# A minibinder for an isochorismatase-like protein

The target is an isochorismatase-like domain-containing protein from Pseudomonadota.

Target sequence: MSNPSAALLVVDVQETFAPSAALVDRIAALARRYPSVATIELHDETQVPFAAQVGWTPRTSDRCLVPVDRVFVKHGYLPPDAAIRHLAALKPAQVLVAGIQADTCVMAAGFRLFDAGLHPTLLSFAVRGSSADPDAAIARKLWVHHFRKVIDDPADLP

Starting binder sequence: GLSPEVRERLEARLAELEAEAAAGRDSIDKAWKRRVIRGWLPWDDPNNPDAAESQPNAAVTEEELMA

Structure prediction before any mutation:
């Protein structure tokens, strides 16, 4: 079996963050096309003290809204090592990154994937930014600066 | 986890899809089904070191995988 030209990481597309139906449908189409994993963020104060630091927490239970191959749980910003091991084992030419929020968990995933040598590529049409970066323009600029590779047009998908 | 009956059906379905791929009768949809089933089967295995960091994909139903 040959190595895939790309694998997909779907970051935190879950009920807690209330993604639009259009975003969910767009990412679902990608998940059917590529070998894929998702992260979901669940609160565990003993792992990551969200409440103590910012007075807010994600949910303690949730579900991924996208039909990926595997779903991995995280409690903070970085994707868990198990998700990275899964992606690395596929030996993909690049990892396409989609999800929420472009300027937070998605950006953190970019750094983690870069450090793993997995060639992170942002799908700018398949992310959503936080209230600090609602059109994801800041996140996109930083992604180009750090990792170079952004796909703006679905026609350019590998 | 998965009941033994559901697990048996998923294993049989995976074997069917693998045989079709080997025979050159494959598609994006069939490849997706194989990948999802492969993810479901080890999900609740206590001997899988990554099981504690994963959960079942609630966005997919058994009916979809069998279709």
């Amino acid at each position: 079996m040959s190595n895939p030209s790309a694998a997909l990481l779907v970051v935190d597309v879950q009920e807690t963050f209330a993604p639009s139906a259009a975003l969910v449908d767009r990412i679902a189409a990608l998940a059917r096309r590529y070998p894929s994993v998702a992260t979901i963020e669940l609160h565990d104060e003993t792992q990551v003290p969200f409440a103590a630091q910012v007075g807010w927490t994600p949910r303690t239970s949730d579900r991924c809204l996208v039909p990926v191959d595997r779903v991995f749980v995280k409690h903070g910003y970085l994707p868990p090592d198990a998700a990275i091991r899964h992606l690395a084992a596929l030996k993909p030419a690049q990892v396409l990154v989609a999800g929420i929020q472009a300027d937070t968990c998605v950006m953190a995933a970019g750094f983690r994937l870069f450090d793993a040598g997995l060639h992170p590529t942002l799908l700018s049409f398949a992310v959503r930014g936080s209230s600090a970066d609602p059109d994801a323009a800041i996140a996109r600029k930083l992604w180009v600066h750090h990792f170079r590779k952004v796909i703006d047009d679905p026609a350019d998908l590998p | 986890g998965l009941s033994p009956e559901v697990r048996e059906r998923l294993e049989a379905r995976l074997a069917e899809l693998e045989a079709e791929a080997a025979a050159g009768r494959d598609s994006i949809d069939k490849a997706w089904k194989r990948r999802v089933i492969r993810g479901w089967l080890p999900w609740d295995d206590p001997n899988n070191p990554d099981a504690a960091e994963s959960q079942p994909n609630a966005a997919v139903t058994e009916e979809e995988l069998m279709a």

All structures and outcomes here are computed rather than measured, so real binding may differ.

## The binder's loop and second helix

The first step, Q55R, leaves predicted binding essentially unchanged, and the starting design remains the running best. Like Gln55, the binder's Arg55 touches target Val71 and forms a backbone-to-backbone hydrogen bond with it, which needs no particular side chain. Arginine also reaches target Val73, but binder Glu53 loses its backbone bond there, perhaps cancelling the gain.

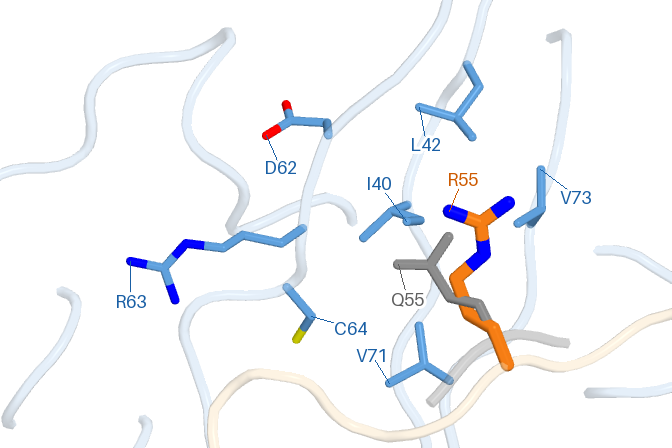
Q55R near target Val71 and Val73, with the old side chain gray, the new one orange and target residues blue. In every panel, a dashed line is a polar contact in that particular model; the discussion ignores those that don't recur across predictions.

I28V/W32F/V60M ranks far worse and is dropped. In the starting binder, Ile28 only grazes the target, Trp32 lies against target Arg32 and Pro67, and Val60 also meets that proline. Tryptophan hydrogen-bonds to the proline's backbone as well, which a phenylalanine side chain cannot do. That loss may matter, but the variant cannot be placed reliably, and the edits' effects cannot be separated.

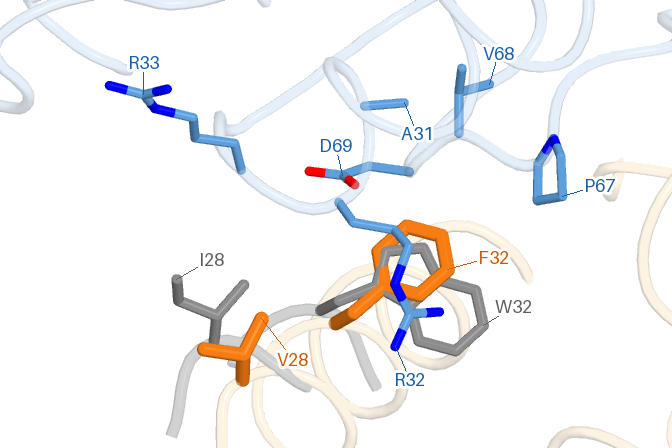
W32F and I28V near target Arg32, Arg33 and Pro67.

K30R/P42D/Q55R ranks far better and becomes the running best. In the binder's second helix, Pro42 hardly reaches target Arg70, whereas Asp42 rests against it and forms a salt bridge. Binder position 30 has no steady target contact before or after, and Q55R alone made little difference. The new charge pair is therefore the likeliest explanation, although it is not tested alone.

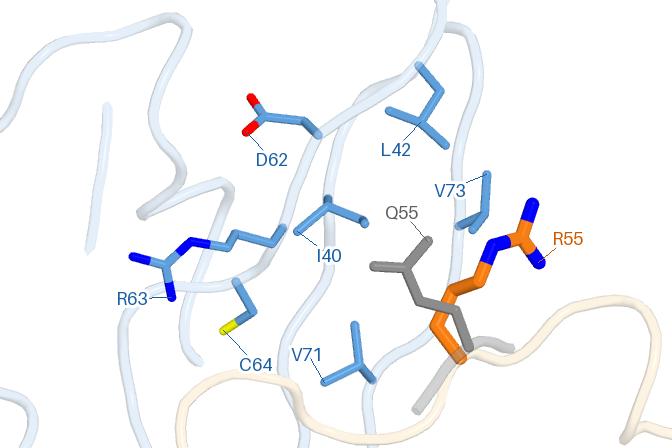
Q55R near target Ile40, Val71 and Val73.

## The loop along target residues 63 to 72

R38D/S54V/N57W is predicted to weaken binding greatly and is not kept. Binder Asp38 forms a salt bridge with target Arg70, which Arg38 only skimmed, and binder Val54 reaches it too. Binder Asn57 bonded to the backbone of target Val66 and Val68; Trp57 bonds to that of Cys64 and Val66. Meanwhile, binder Arg55, Ala58 and Ala59 lose packing contacts, suggesting that the bulky ring may displace its own loop.

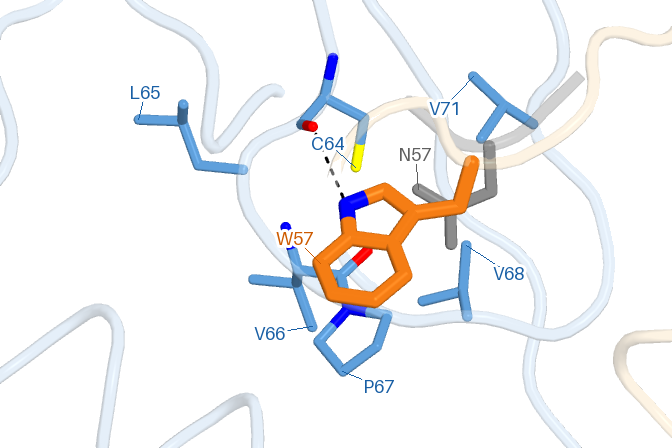
N57W beside target Cys64, Leu65, Val66 and Pro67.

I28T/D50L/A59R underperforms in silico and is set aside. Binder position 28 stays peripheral, while Leu50 gives up the contact Asp50 made with target Ala82 and its salt bridge to target Arg85. Binder Arg59 adds contact with target Pro67, but the neighboring binder Ala58 leaves target Arg63. Either the lost charge pair or a crowded loop could be responsible.

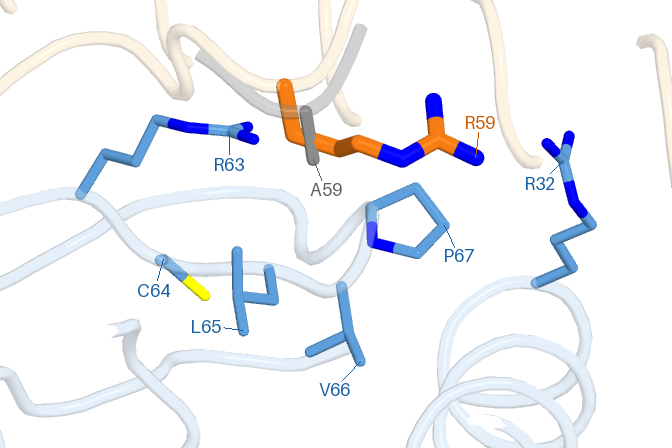
A59R near target Leu65, Val66 and Pro67.

With N57S, predicted binding is improved, and the edit joins the running best. Binder Ser57 retains the hydrogen bond to the backbone of target Val66, but loses asparagine's bond to target Val68 and its contacts with Pro67 and Val71. Binder Ala59 now reaches target Pro67, and binder Glu53 leaves target Val73 to take over Ala82 and Arg85 from binder Asp50. A smaller side chain may let the loop settle more comfortably.

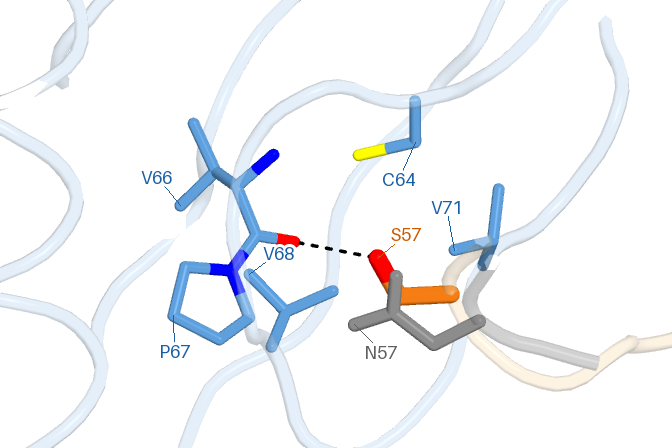
N57S beside target Val66, Pro67, Val68 and Val71.

R35Y/S54W/R55V is expected to be a much weaker binder and is discarded. Binder Arg35 hydrogen-bonds to the backbone of target Ala31, Arg32 and Tyr34, touches Pro35 and forms a salt bridge with Asp69. Tyrosine keeps only the proline contact. Binder Trp54 reaches target Arg70 as binder Asp42 loses its packing there, while binder Val55 preserves the contacts with target Val71. Losing the arginine's polar network is a plausible main cost.

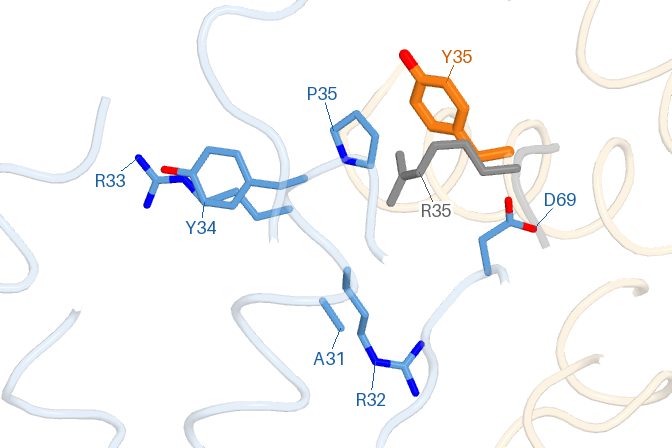
R35Y near target Ala31, Arg32, Tyr34, Pro35 and Asp69.

S27D/A51G/A58P outperforms the running best in silico and replaces it. Binder Ala58 touched target Arg63, and Pro58 extends that contact to target Cys64. Proline also restricts the backbone, which may hold the loop in a suitable shape. Binder positions 27 and 51 make no steady target contact in either design, so contacts cannot explain any share they have in the gain.

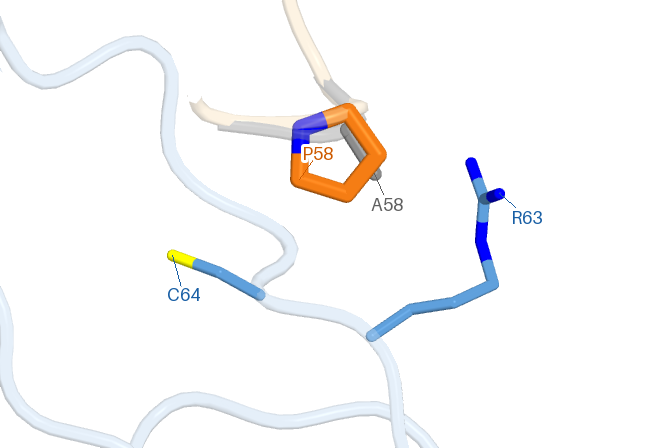
A58P beside target Arg63 and Cys64.

S54T/R55F/P58G sharply reduces predicted binding and is rejected. Binder Thr54 meets target Phe72 as serine did, and binder Phe55 adds contacts with target Ile40 and Val73. Binder Gly58 trades proline's packing against target Arg63 and Cys64 for a backbone hydrogen bond to that arginine. A more flexible loop may cost more than the added hydrophobic contact returns.

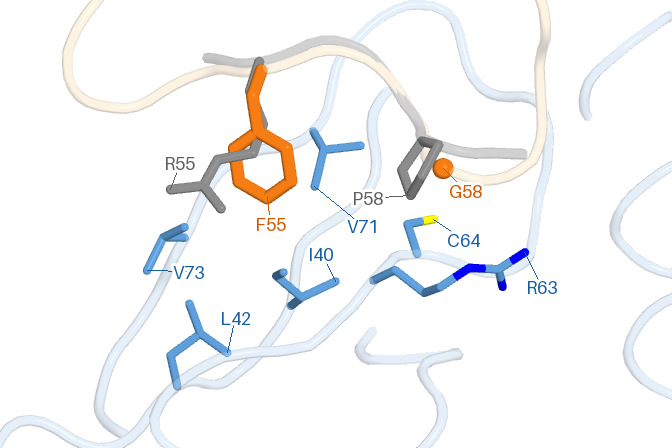
R55F and P58G near target Ile40, Arg63, Cys64, Val71 and Val73.

## Around target Pro67 and Arg70

W32D ranks far worse, so tryptophan stays. Binder Trp32 rests against target Arg32 and Pro67 and hydrogen-bonds to the proline's backbone, whereas the aspartate variant has no dependable bound arrangement. This single edit isolates the position's importance. The site appears to favor a broad ring with a hydrogen-bond donor over a small acid, despite the target arginine nearby.

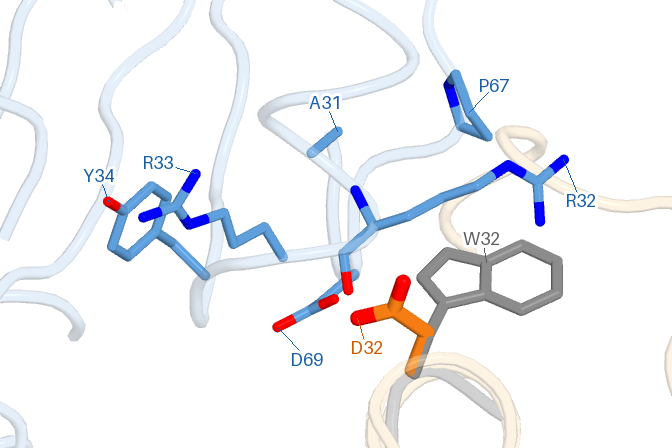
W32D, overlaid on the earlier design's pose, near target Arg32 and Pro67.

R38M ranks about the same, leaving the running best as it is. Both arginine and methionine at binder position 38 make only glancing contact with target Arg70. Removing a positive charge near another might seem helpful, but these side chains probably interact too little for it to matter.

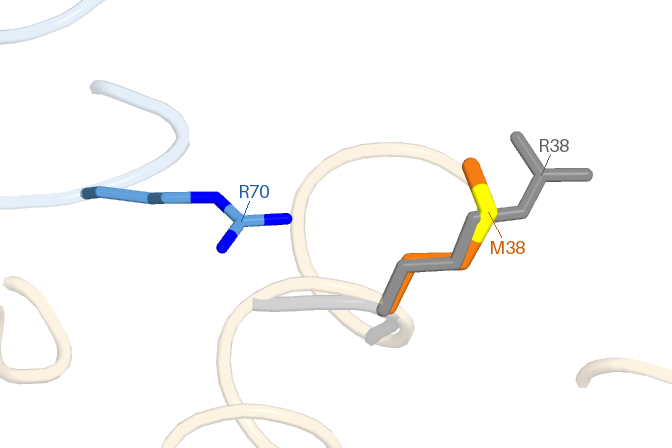
R38M near target Arg70.

D42S/R55F/A59G underperforms by a wide margin in silico and is not retained. Binder Ser42 offers target Arg70 a hydrogen bond in place of aspartate's salt bridge. Binder Gly59 loses alanine's contacts with target Leu65 and Val66, and binder Ser57 loses its bond to that valine. Gains elsewhere, including binder Phe55 against target Val73 and a salt bridge from binder Asp29 to target Arg32, apparently do not compensate.

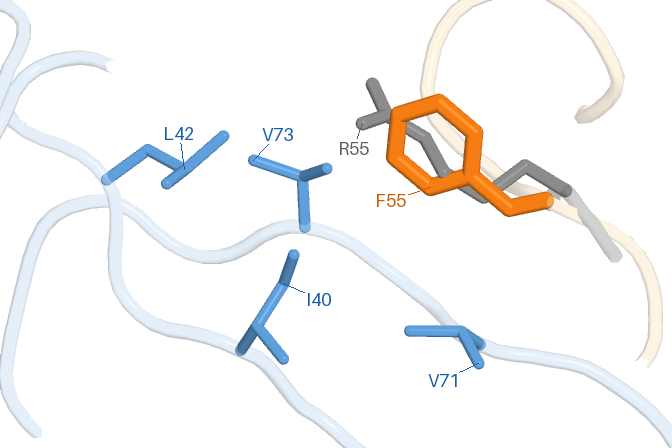
R55F near target Ile40, Leu42, Val71 and Val73.

S57N is predicted to weaken binding, so serine is kept. Binder Asn57 regains its bond to the backbone of target Val68 and its contact with target Val71. However, binder Pro58 leaves target Cys64, and binder Glu64 loses its salt bridge to target Arg32. This reversal agrees with the earlier N57S step: more contacts at one residue need not mean a better overall fit.

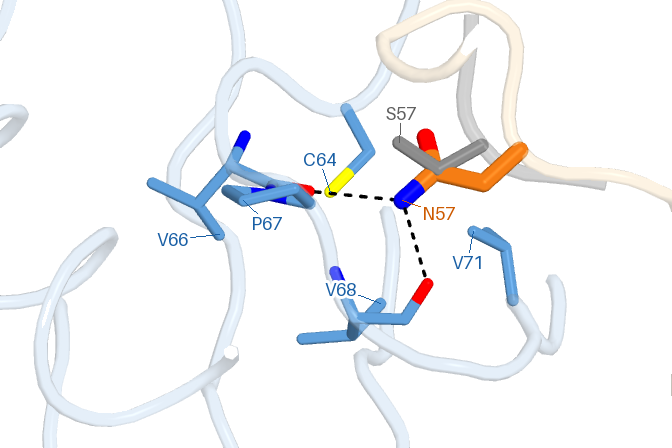
S57N beside target Cys64, Val66, Val68 and Val71.

## Around target Asp69 and Arg85

For I28V/R35V/R55E, predicted binding is greatly reduced, and the edits are dropped. The modelled complex is too uncertain for its contacts to be read. Valine at binder position 35 cannot supply arginine's side-chain hydrogen bonds or its salt bridge to target Asp69. That is a likely cause, though the edits at the binder's peripheral Ile28 and backbone-paired Arg55 may contribute.

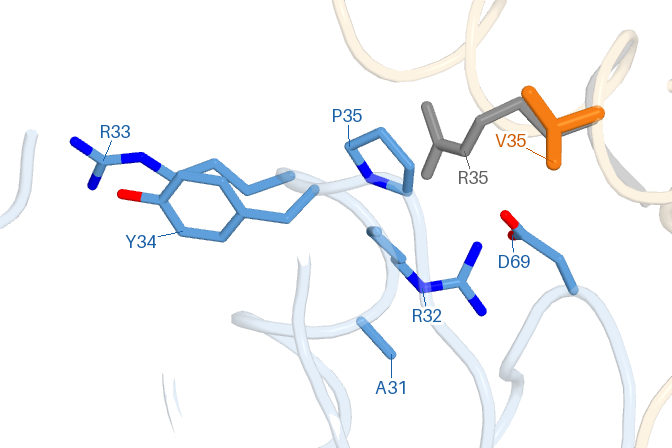
R35V, overlaid on the earlier design's pose, near target Ala31, Tyr34 and Asp69.

R35N/V36I/R38N ranks far worse and is not adopted. Binder Asn35 still touches target Asp69, but arginine's salt bridge and bonds to the target backbone are gone. Binder Ile36 firms up a faint contact with target Val68, and binder position 38 remains marginal. Asparagine is polar, but probably lacks the reach and charge this site favors.

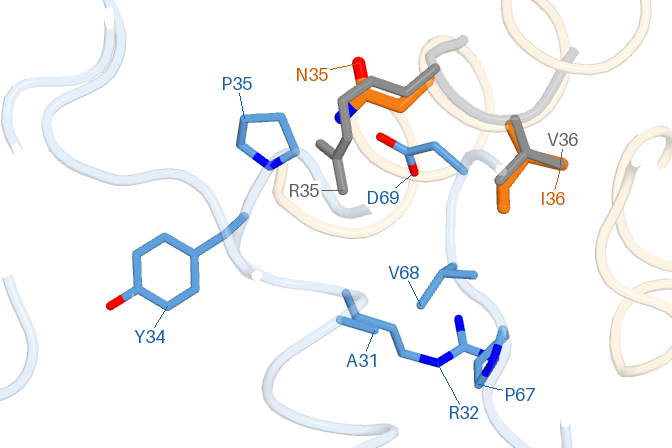
R35N and V36I near target Tyr34, Pro35, Val68 and Asp69.

G39D/S57Y/A59M is expected to be a far weaker binder and is set aside. No reliable placement emerges, so any explanation rests on the earlier structure. Binder Gly39 sits near target Asp69 and Arg70, where an added acid might be repelled by the former. Tyrosine and methionine may also crowd the loop where the binder's small Ser57 and Ala59 meet target Val66.

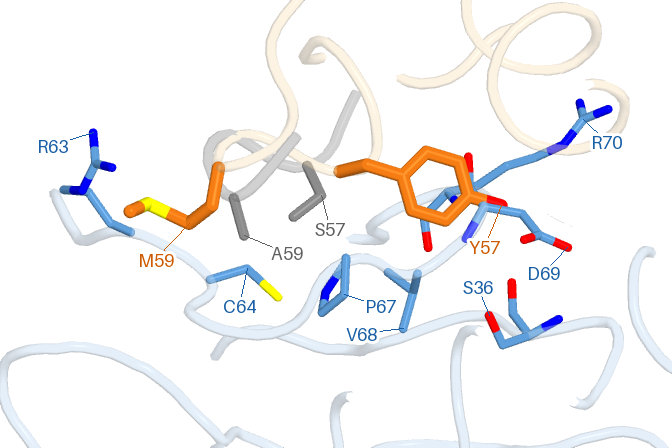
A59M and S57Y, overlaid on the earlier design's pose, near target Cys64, Pro67 and Val68.

E53K/S54N/R55F is predicted to weaken binding substantially, and the running best stands. Binder Lys53 still touches target Ala82, but replaces glutamate's salt bridge to target Arg85 with a close approach of like charges. Binder Asp50 picks up a bridge to that arginine, binder Asn54 adds contact with target Arg70, and binder Phe55 reaches target Ile40 and Val73. Repulsion may outweigh these gains, although the charge reversal is not isolated.

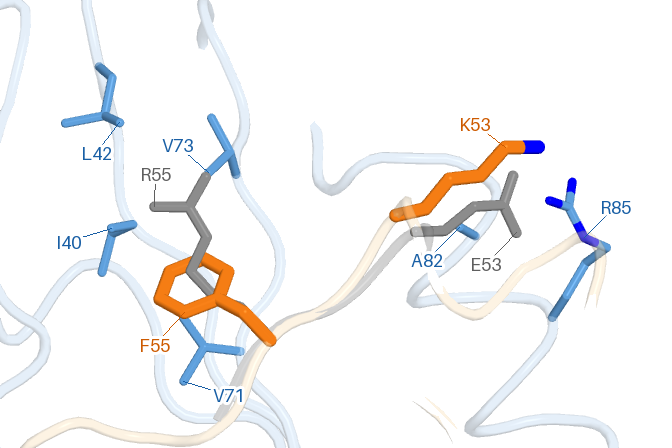
R55F and E53K near target Ile40, Val71, Val73, Ala82 and Arg85.

## The interface as a whole

The overall best design carries S27D/K30R/P42D/A51G/Q55R/N57S/A58P. It ranks far better than the start, and its interface is predicted with confidence.

Final binder sequence: GLSPEVRERLEARLAELEAEAAAGRDDIDRAWKRRVIRGWLDWDDPNNPDGAESRPSPAVTEEELMA

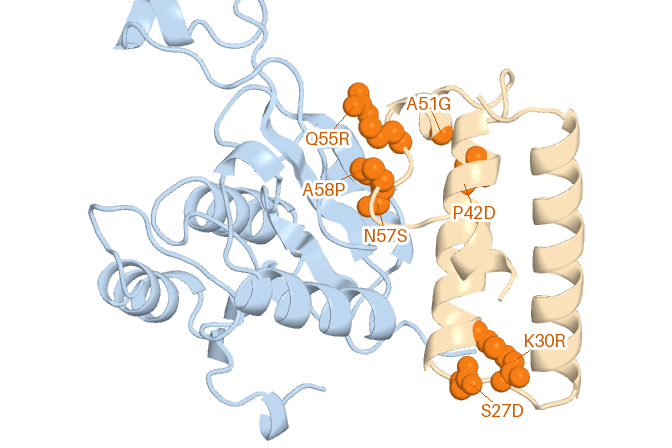
The final complex, with the target pale blue, the binder pale orange and side chains that differ from the start as orange spheres.

In the binder's second helix, the predictions favor tryptophan at position 32, against target Arg32 and Pro67, and arginine at 35, reaching the target backbone and Asp69. They also favor acids facing target arginines: binder Asp42 with Arg70, binder Glu53 with Arg85 and binder Glu64 with Arg32. Of these preferences, only the tryptophan is isolated by a single edit, and binder Glu64 is never varied.

In the binder's loop, the predictions favor a close fit from compact residues. Serine at 57 bonds to target Val66, proline at 58 meets target Arg63 and Cys64, and alanine at 59 lies against target Leu65 and Val66. Binder Ser54 and Val60 touch target Phe72 and Pro67 respectively, while binder position 55 pairs with target Val71 through its backbone and accepts glutamine or arginine.

The predictions disfavor replacing binder Trp32 or Arg35, removing the acid at 42, placing a positive charge at 53, adding bulk at 54, 57 or 59, and putting glycine at 58 or 59. Most of these cautions come from combined edits, so they are less certain than the preferences for binder Trp32 and Ser57.